An antibody Fv against a Caldisphaera DUF424 domain-containing protein

The binder covers a largely hydrophobic stretch of beta strands on this DUF424 domain-containing protein, along with a neighboring helix and the aromatic C-terminal tail. All structures and binding changes here come from calculation, not experiment.

Target: MSYYINIINLETGEIMISMADKEIIGKKFEQRDGIVIDVDQNFYGSKLVDDEEALIYLKSADILILTGSKIVDMAIKEGIVNPDSVLEINGVKHVQVYKFAF

Starting Fv: VH: EVQLLESGGGLVQPGGSLRLSCAASGFTFSSSAMSWVRQAPGKGLEWVSAISGSGDRTYYADSVKGRFTISRDNSKNTLYLQMNSLRDEDTAVYYCAKITSKYGAYIFSDWGQGTLVTVSS VL: DIQMTQSPSSLSASVGDRVTITCQASQDVGIALNWYQQRPGKAPKLLIFEATRLATGVPSRFSGSGSGTDFTFTISSLQPEDIATYYCQQYVTLPLTFGQGTKLEIK

This is the structural model for those sequences.
Amino acid sequence: MSYYINIINLETGEIMISMADKEIIGKKFEQRDGIVIDVDQNFYGSKLVDDEEALIYLKSADILILTGSKIVDMAIKEGIVNPDSVLEINGVKHVQVYKFAF
Amino acid sequence: EVQLLESGGGLVQPGGSLRLSCAASGFTFSSSAMSWVRQAPGKGLEWVSAISGSGDRTYYADSVKGRFTISRDNSKNTLYLQMNSLRDEDTAVYYCAKITSKYGAYIFSDWGQGTLVTVSS
Amino acid sequence: DIQMTQSPSSLSASVGDRVTITCQASQDVGIALNWYQQRPGKAPKLLIFEATRLATGVPSRFSGSGSGTDFTFTISSLQPEDIATYYCQQYVTLPLTFGQGTKLEIK
Repeated sequence: MSYYINIINLETGEIMISMADKEIIGKKFEQRDGIVIDVDQNFYGSKLVDDEEALIYLKSADILILTGSKIVDMAIKEGIVNPDSVLEINGVKHVQVYKFAF
Repeated sequence: EVQLLESGGGLVQPGGSLRLSCAASGFTFSSSAMSWVRQAPGKGLEWVSAISGSGDRTYYADSVKGRFTISRDNSKNTLYLQMNSLRDEDTAVYYCAKITSKYGAYIFSDWGQGTLVTVSS
Repeated sequence: DIQMTQSPSSLSASVGDRVTITCQASQDVGIALNWYQQRPGKAPKLLIFEATRLATGVPSRFSGSGSGTDFTFTISSLQPEDIATYYCQQYVTLPLTFGQGTKLEIK
């Protein structure tokens, strides 16, 4: 089990899924300009999934909020996330994907 | 320095039409999504419309669908809003706003000063 | 559509006071929430994005917290230049929607 997951069914019908690498849950990451990644367990959930389950969820969600190099790299490899939209702080990656795209 | 300058507002009767323009400078216009946001006098902000950098995707609030058309001319660095079949409730200051994506988050990073549209009998 | 409800609609406070404004979404918006400041007669200005992150150049007395449906915006020590109306805004789904605004005045 490598990833925490939270699954939120929006009343408007969208499925929002947040996932974080297990190893970084509960941590905060800062950069020199003060940017912070906060891996809050309340937001990313307490349920754990493996690589195969994580991939199924990555493909099924309308909205993705991903934190951690393992889950983000999986999403990039599968073509779900554009690498150009990824934040990286101290080797930790973060990205958000919404159903609409501007 | 990002600059956005709206124009084309004015007084119009219900059922009338106006075209708003927003002149943009200080950034690569064709790479940025843009939006119109309006504010009725003494009221809050209401999102109106958005357009992708290339112009191939457009989005509208339900209150304006079928009446308003967002467009852009990337050769002139100009955003447009064509407003048809205007109603009293369309009276507002119309802001041009630049959309910036930060890590997938969408923000209205820069705003013009607004142009007033008054729809009155 | 996702309705954003701010509380209070208006308030007055003294210089140096801690000011708290809340924003409630009609459904879960995750962390997809921004806060804007609009000074009288001016265009809105981004203060906070992604619920908690300060935009570049924003003073550290401003902060945001929350996720899901309940969000809080705080000014730790109110300054005279903070007279404005403050708006929350969600971007989890279209249409993009704003709260009704909170007008802040100084006693």

Numbering is sequential along each chain, not by an antibody scheme. Binder residues are marked heavy-chain or light-chain; unmarked residues are the target's. Each candidate is built on and compared with the template, the best design up to that point.

1. What does heavy-chain I99->F + heavy-chain Y103->M + light-chain D28->E do? Prediction: it is expected to reduce affinity sharply. The original residues touch F102, L87 and I8, respectively, and heavy-chain Y103 also makes a backbone hydrogen bond with Q96. The candidate cannot be placed reliably, so the cause stays unclear.

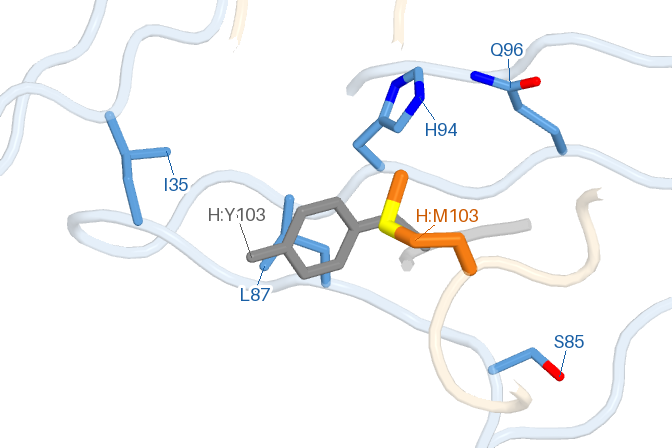
Heavy-chain Y103->M near L87 and Q96, with the old side chain gray, the new one orange and target residues blue. The close-ups each come from a single predicted structure, whose polar contacts are dashed; the text goes by what most predictions agree on, which may be fewer bonds.

2. How does light-chain E50->I + light-chain R53->L fare? Prediction: it is favored by the calculation and becomes the template. In CDR-L2, isoleucine gives up glutamate's hydrogen bonds to H94 and Q96 but still rests against Q96. Leucine settles onto I35, which arginine only grazes, and light-chain T52 gains a hydrogen bond to the V36 backbone. Shedding charges beside a hydrophobic patch may help.

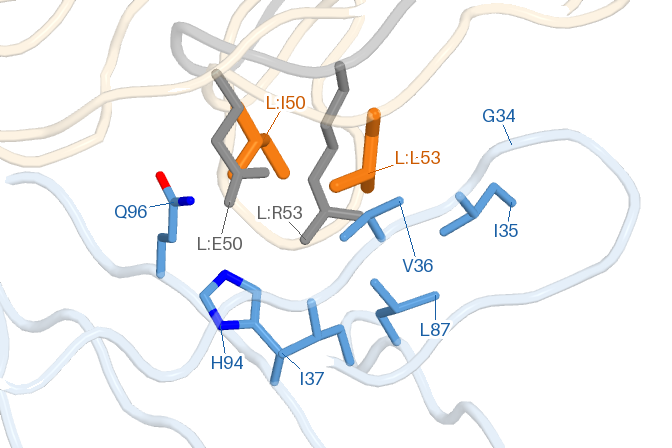
Light-chain R53->L + light-chain E50->I beside I35, H94 and Q96.

3. What about light-chain V92->L? Prediction: it underperforms in silico. This CDR-L3 valine only skims the target, whereas leucine presses against L10, I63 and Y98. The added contact does not explain the result, though crowding is possible.

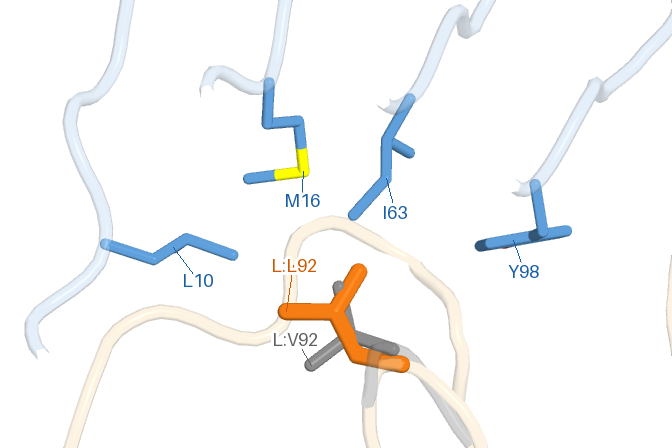
Light-chain V92->L among L10, I63 and Y98.

4. What follows from light-chain Q27->R + light-chain I50->V? Prediction: the pair is strongly disfavored. Arginine replaces a hydrogen bond to the E11 backbone with a salt bridge to E11, while the smaller valine still meets Q96. Exposed salt bridges often contribute little, but neither change clearly explains so large a setback.

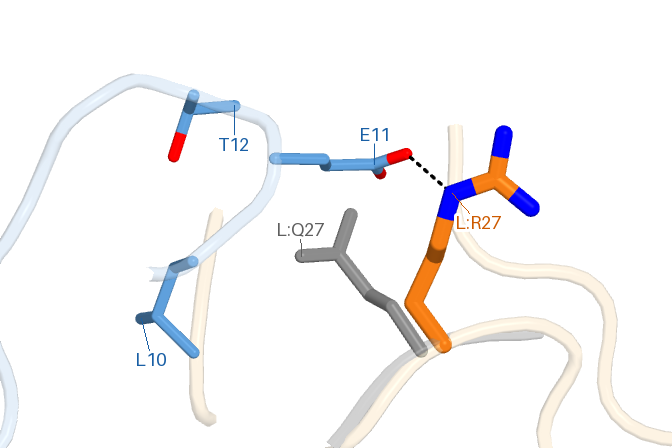
Light-chain Q27->R near E11 and T12.

5. How does light-chain T52->N + light-chain L54->F compare? Prediction: it is tolerated, with little change, and the template stays. Asparagine loses the hydrogen bond to the V36 backbone, while phenylalanine contacts I35 where leucine contacts G34. The effects may cancel, or both may be small.

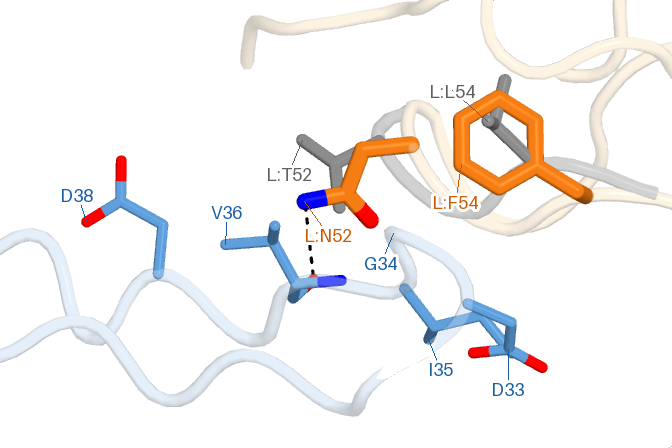
Light-chain L54->F + light-chain T52->N along G34, I35 and V36.

6. What happens with light-chain D28->I + light-chain G30->F + light-chain L94->W? Prediction: it is expected to reduce affinity. Isoleucine loses aspartate's I8 contact, phenylalanine reaches M16, F43 and I65, and tryptophan keeps leucine's F100 and F102 contacts. Backbone hydrogen bonds to Q96 and F102 disappear, suggesting that the added bulk shifts the binder.

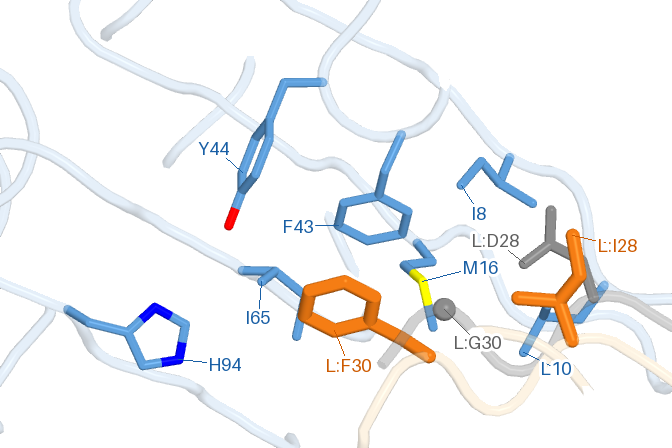
Light-chain G30->F + light-chain D28->I near I8, M16, F43 and I65.

7. Where does heavy-chain A50->V + heavy-chain A105->L + light-chain L53->Y lead? Prediction: it is severely damaging. Valine still touches F102, leucine now leans on Q96, and tyrosine extends beyond I35 to I37, L87 and I89. However, heavy-chain R57 and heavy-chain Y59 lose hydrogen bonds to the tail's backbone, and heavy-chain I99 leaves F102. A disturbed grip on the tail may outweigh the gains.

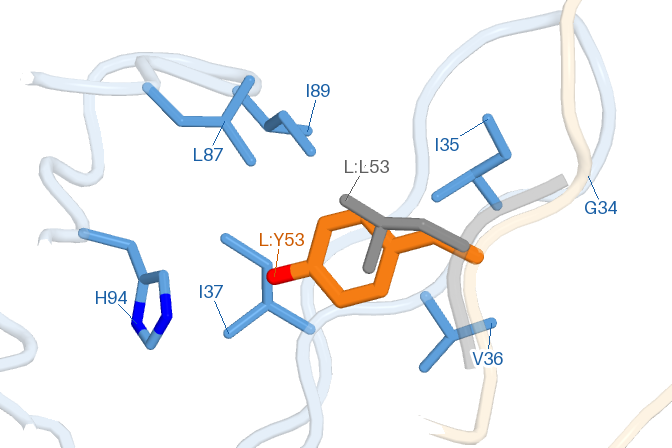
Light-chain L53->Y beside I35, I37, L87 and I89.

8. What does heavy-chain G104->E do alone? Prediction: the calculation strongly disfavors it. Where glycine hardly meets the target, glutamate hydrogen-bonds to S85 and contacts Q96, but neighboring heavy-chain Y103 loses its backbone bond with Q96. CDR-H3 may need glycine's small size or flexibility to make that pairing.

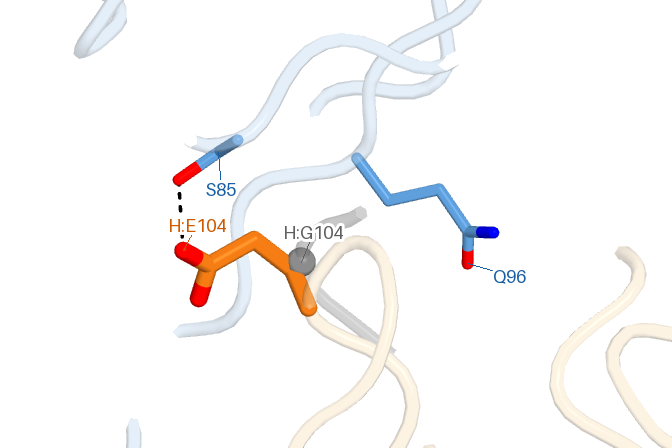
Heavy-chain G104->E next to S85 and Q96.

9. How does heavy-chain Y106->L + light-chain V29->G perform? Prediction: it underperforms in silico. Leucine retains tyrosine's contact with F102 but not F100. Glycine, like the valine it replaces, only brushes M16, though it could loosen CDR-L1. This candidate cannot separate the two effects.

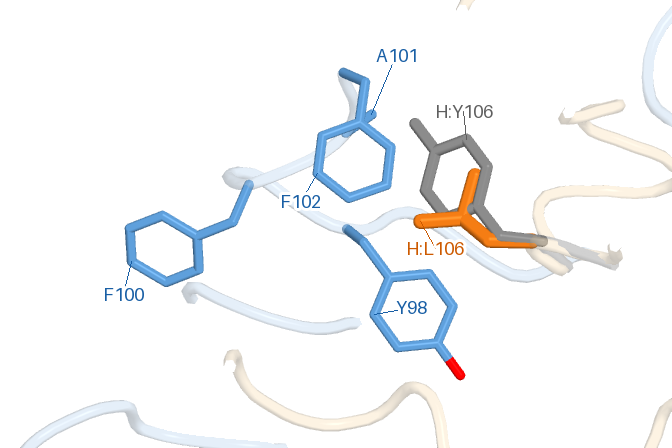
Heavy-chain Y106->L near F100 and F102.

10. What about heavy-chain G104->K + light-chain L94->I? Prediction: it is expected to reduce affinity. Isoleucine preserves leucine's F100 and F102 contacts. Lysine reaches S85, but heavy-chain Y103 loses both L87 and its backbone bond with Q96. Either charge in place of this glycine accompanies the same broken bond, pointing to size or backbone shape.

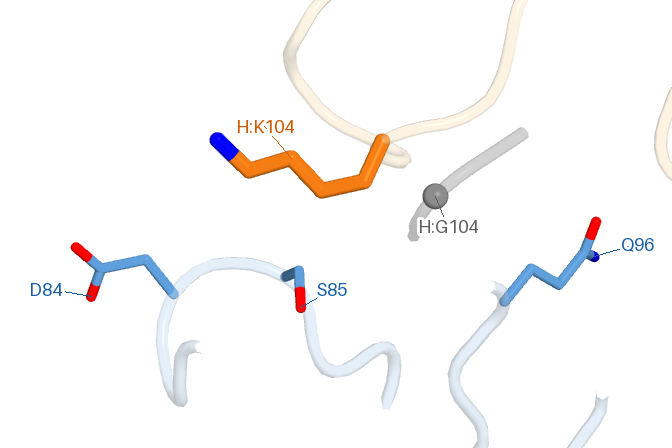
Heavy-chain G104->K near S85 and Q96.

11. What comes of heavy-chain K102->L + light-chain D28->W + light-chain L94->P? Prediction: it is advantageous, and all three substitutions enter the template. Tryptophan spans I8, L10 and F43, where aspartate meets only I8. Proline keeps F100 but releases F102, which heavy-chain S52 now touches. Neither lysine nor leucine holds a lasting contact. The broad ring plausibly suits its hydrophobic patch, but its contribution is not isolated.

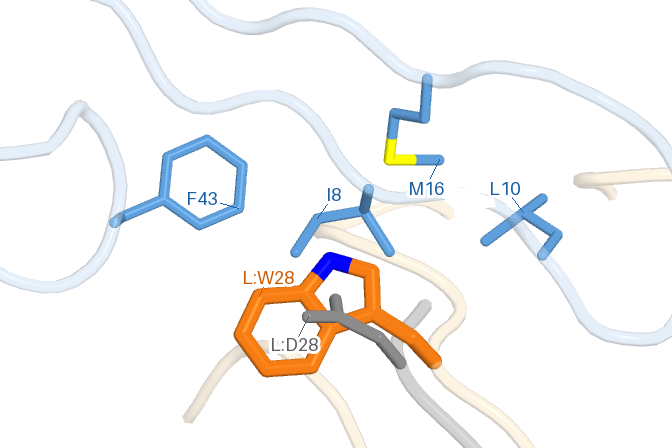
Light-chain D28->W beside I8, L10 and F43.

12. How does heavy-chain A33->W + light-chain G30->M fare? Prediction: it underperforms badly in silico. Tryptophan takes alanine's place against F102, and methionine reaches M16, S18, F43 and I65, far beyond glycine. Heavy-chain S52 loses F102, heavy-chain R57 loses contact with A101, and the Q96 backbone bond breaks. Either larger residue could be wedging the surfaces apart.

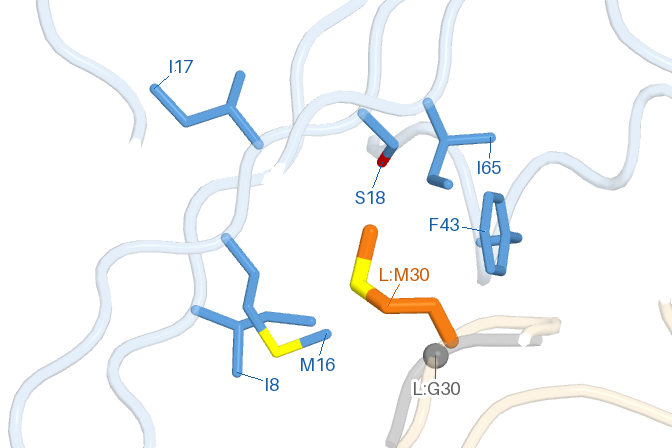
Light-chain G30->M among M16, S18, F43 and I65.

13. What does heavy-chain R57->V + light-chain T93->Y change? Prediction: it is disfavored. Valine cannot reproduce arginine's hydrogen bond to the A101 backbone. Tyrosine touches L10 and T12 but lacks threonine's bond to E14, and light-chain Q27 lets go of T12. These lost polar contacts are a likely cost.

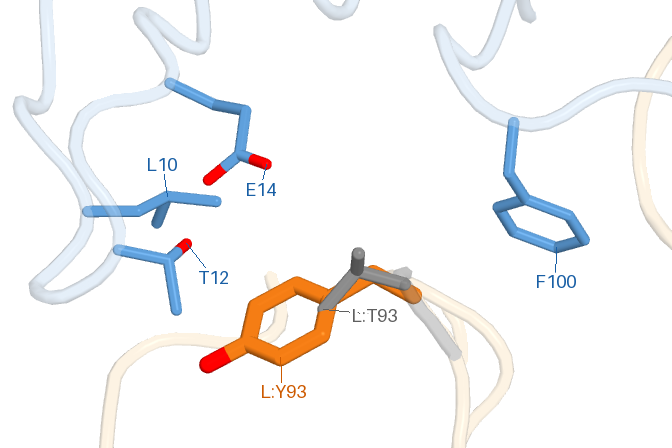
Light-chain T93->Y near L10, T12 and E14.

14. What results from heavy-chain Y103->S + heavy-chain Y106->V + light-chain Y91->I? Prediction: it is expected to reduce affinity greatly. Serine keeps L87 and the Q96 backbone bond but loses V86, and valine keeps F100 but loses F102. Isoleucine forfeits a hydrogen bond to Q96 and most contact with Y98. Removing these rings together probably leaves the interface underfilled.

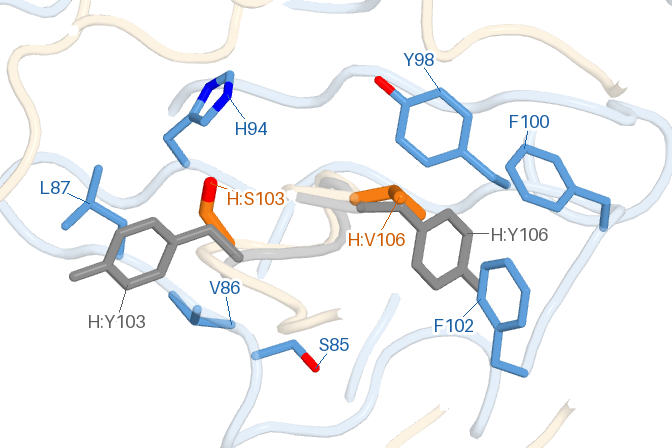
Heavy-chain Y103->S + heavy-chain Y106->V near V86, L87, F100 and F102.

15. What does heavy-chain Y106->L do by itself? Prediction: it is roughly neutral and is not carried forward. Leucine holds both F100 and F102 and adds A101, so an aromatic ring seems unnecessary here. This casts suspicion on light-chain V29->G in candidate 9, although the template has since changed.

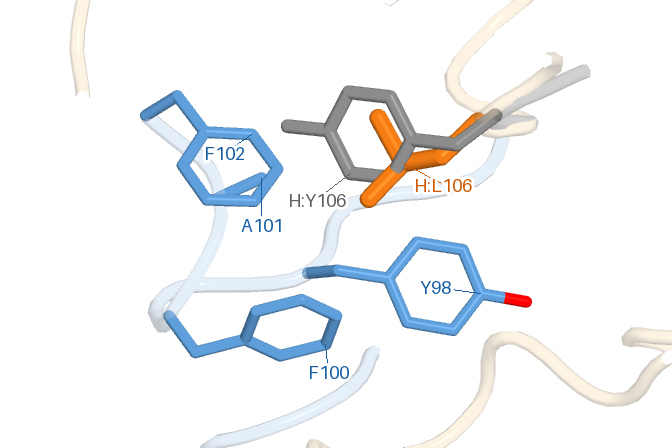
Heavy-chain Y106->L beside F100, A101 and F102.

16. How does heavy-chain Y103->R + light-chain I31->V + light-chain Y91->W compare? Prediction: it is highly damaging. The original residues together contact F43, I65, V86, L87, Q96 and Y98. No dependable arrangement emerges for the candidate, so the fate of those contacts is unknown and no single substitution can be blamed.

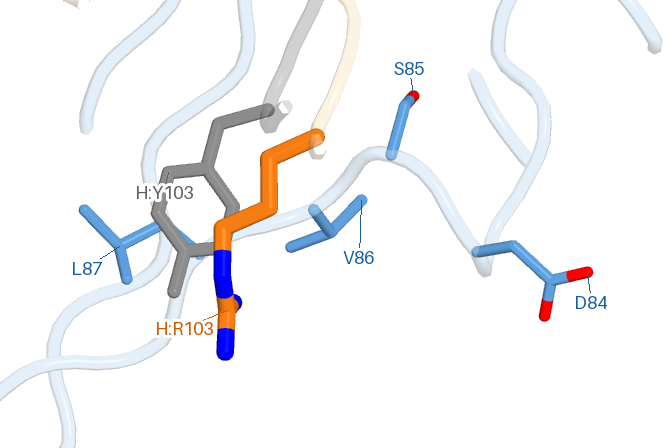
Heavy-chain Y103->R near V86 and L87.

17. What about light-chain I31->K? Prediction: it is expected to enhance affinity and becomes the template. Isoleucine touches F43, I65 and Q96, whereas lysine keeps only F43. The contacts do not explain the gain. Attraction to nearby D38 is conceivable, but no salt bridge appears.

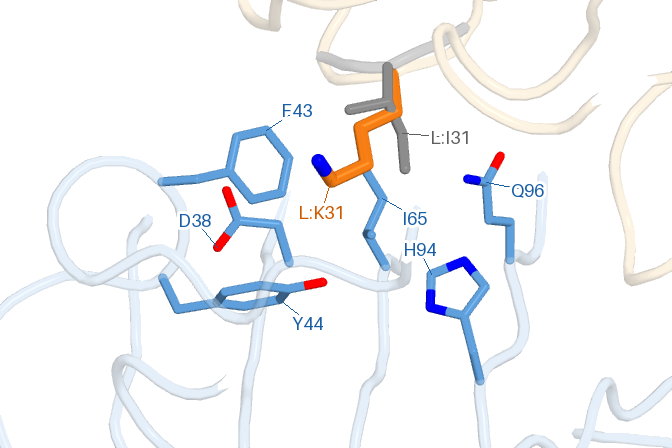
Light-chain I31->K near D38, F43, I65 and Q96.

The best design is candidate 17, which carries heavy-chain K102->L and light-chain D28->W + I31->K + E50->I + R53->L + L94->P. It far outperforms the starting Fv in silico, with a confidently modelled interface.

Final Fv: VH: EVQLLESGGGLVQPGGSLRLSCAASGFTFSSSAMSWVRQAPGKGLEWVSAISGSGDRTYYADSVKGRFTISRDNSKNTLYLQMNSLRDEDTAVYYCAKITSLYGAYIFSDWGQGTLVTVSS VL: DIQMTQSPSSLSASVGDRVTITCQASQWVGKALNWYQQRPGKAPKLLIFIATLLATGVPSRFSGSGSGTDFTFTISSLQPEDIATYYCQQYVTPPLTFGQGTKLEIK

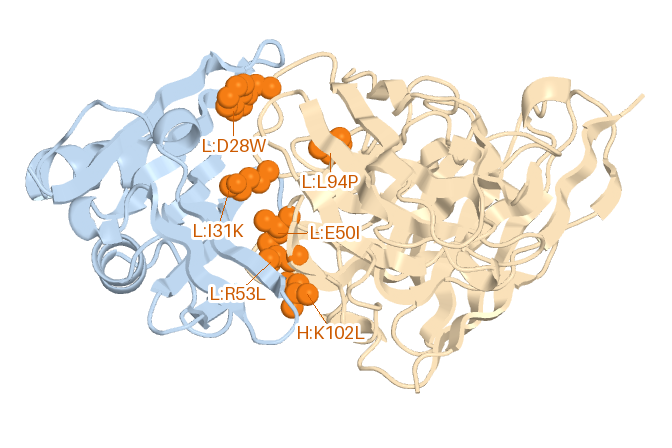
The final complex, with the target pale blue, the binder pale orange and side chains that differ from the start as orange spheres.

The predictions favor a binder that cradles F102 with small heavy-chain residues at 33, 50 and 52, while heavy-chain R57 and heavy-chain Y59 hydrogen-bond to the tail's backbone. Heavy-chain 106 accepts tyrosine or leucine. At the strands, they favor keeping heavy-chain Y103 against V86 and L87, its backbone paired with Q96 and followed by glycine, and light-chain Y91 against Q96 and Y98.

The favored light chain offers tryptophan at 28 to I8, L10, M16 and F43, aliphatic residues at 50 and 53 to Q96 and I35, and proline at 94 to F100, although these arrive in groups. Lysine at light-chain 31 is favored on its own. Polar light-chain Q27 and light-chain T93 suit the T12 and E14 edge.

The calculations argue against replacing heavy-chain G104 with long charged residues or enlarging light-chain V92 to leucine. Less directly, they discourage bulk at light-chain 30 or heavy-chain 33 and 50, and removing several interface tyrosines at once. Extra contact is consistently disfavored when it comes with loss of the backbone bond to Q96.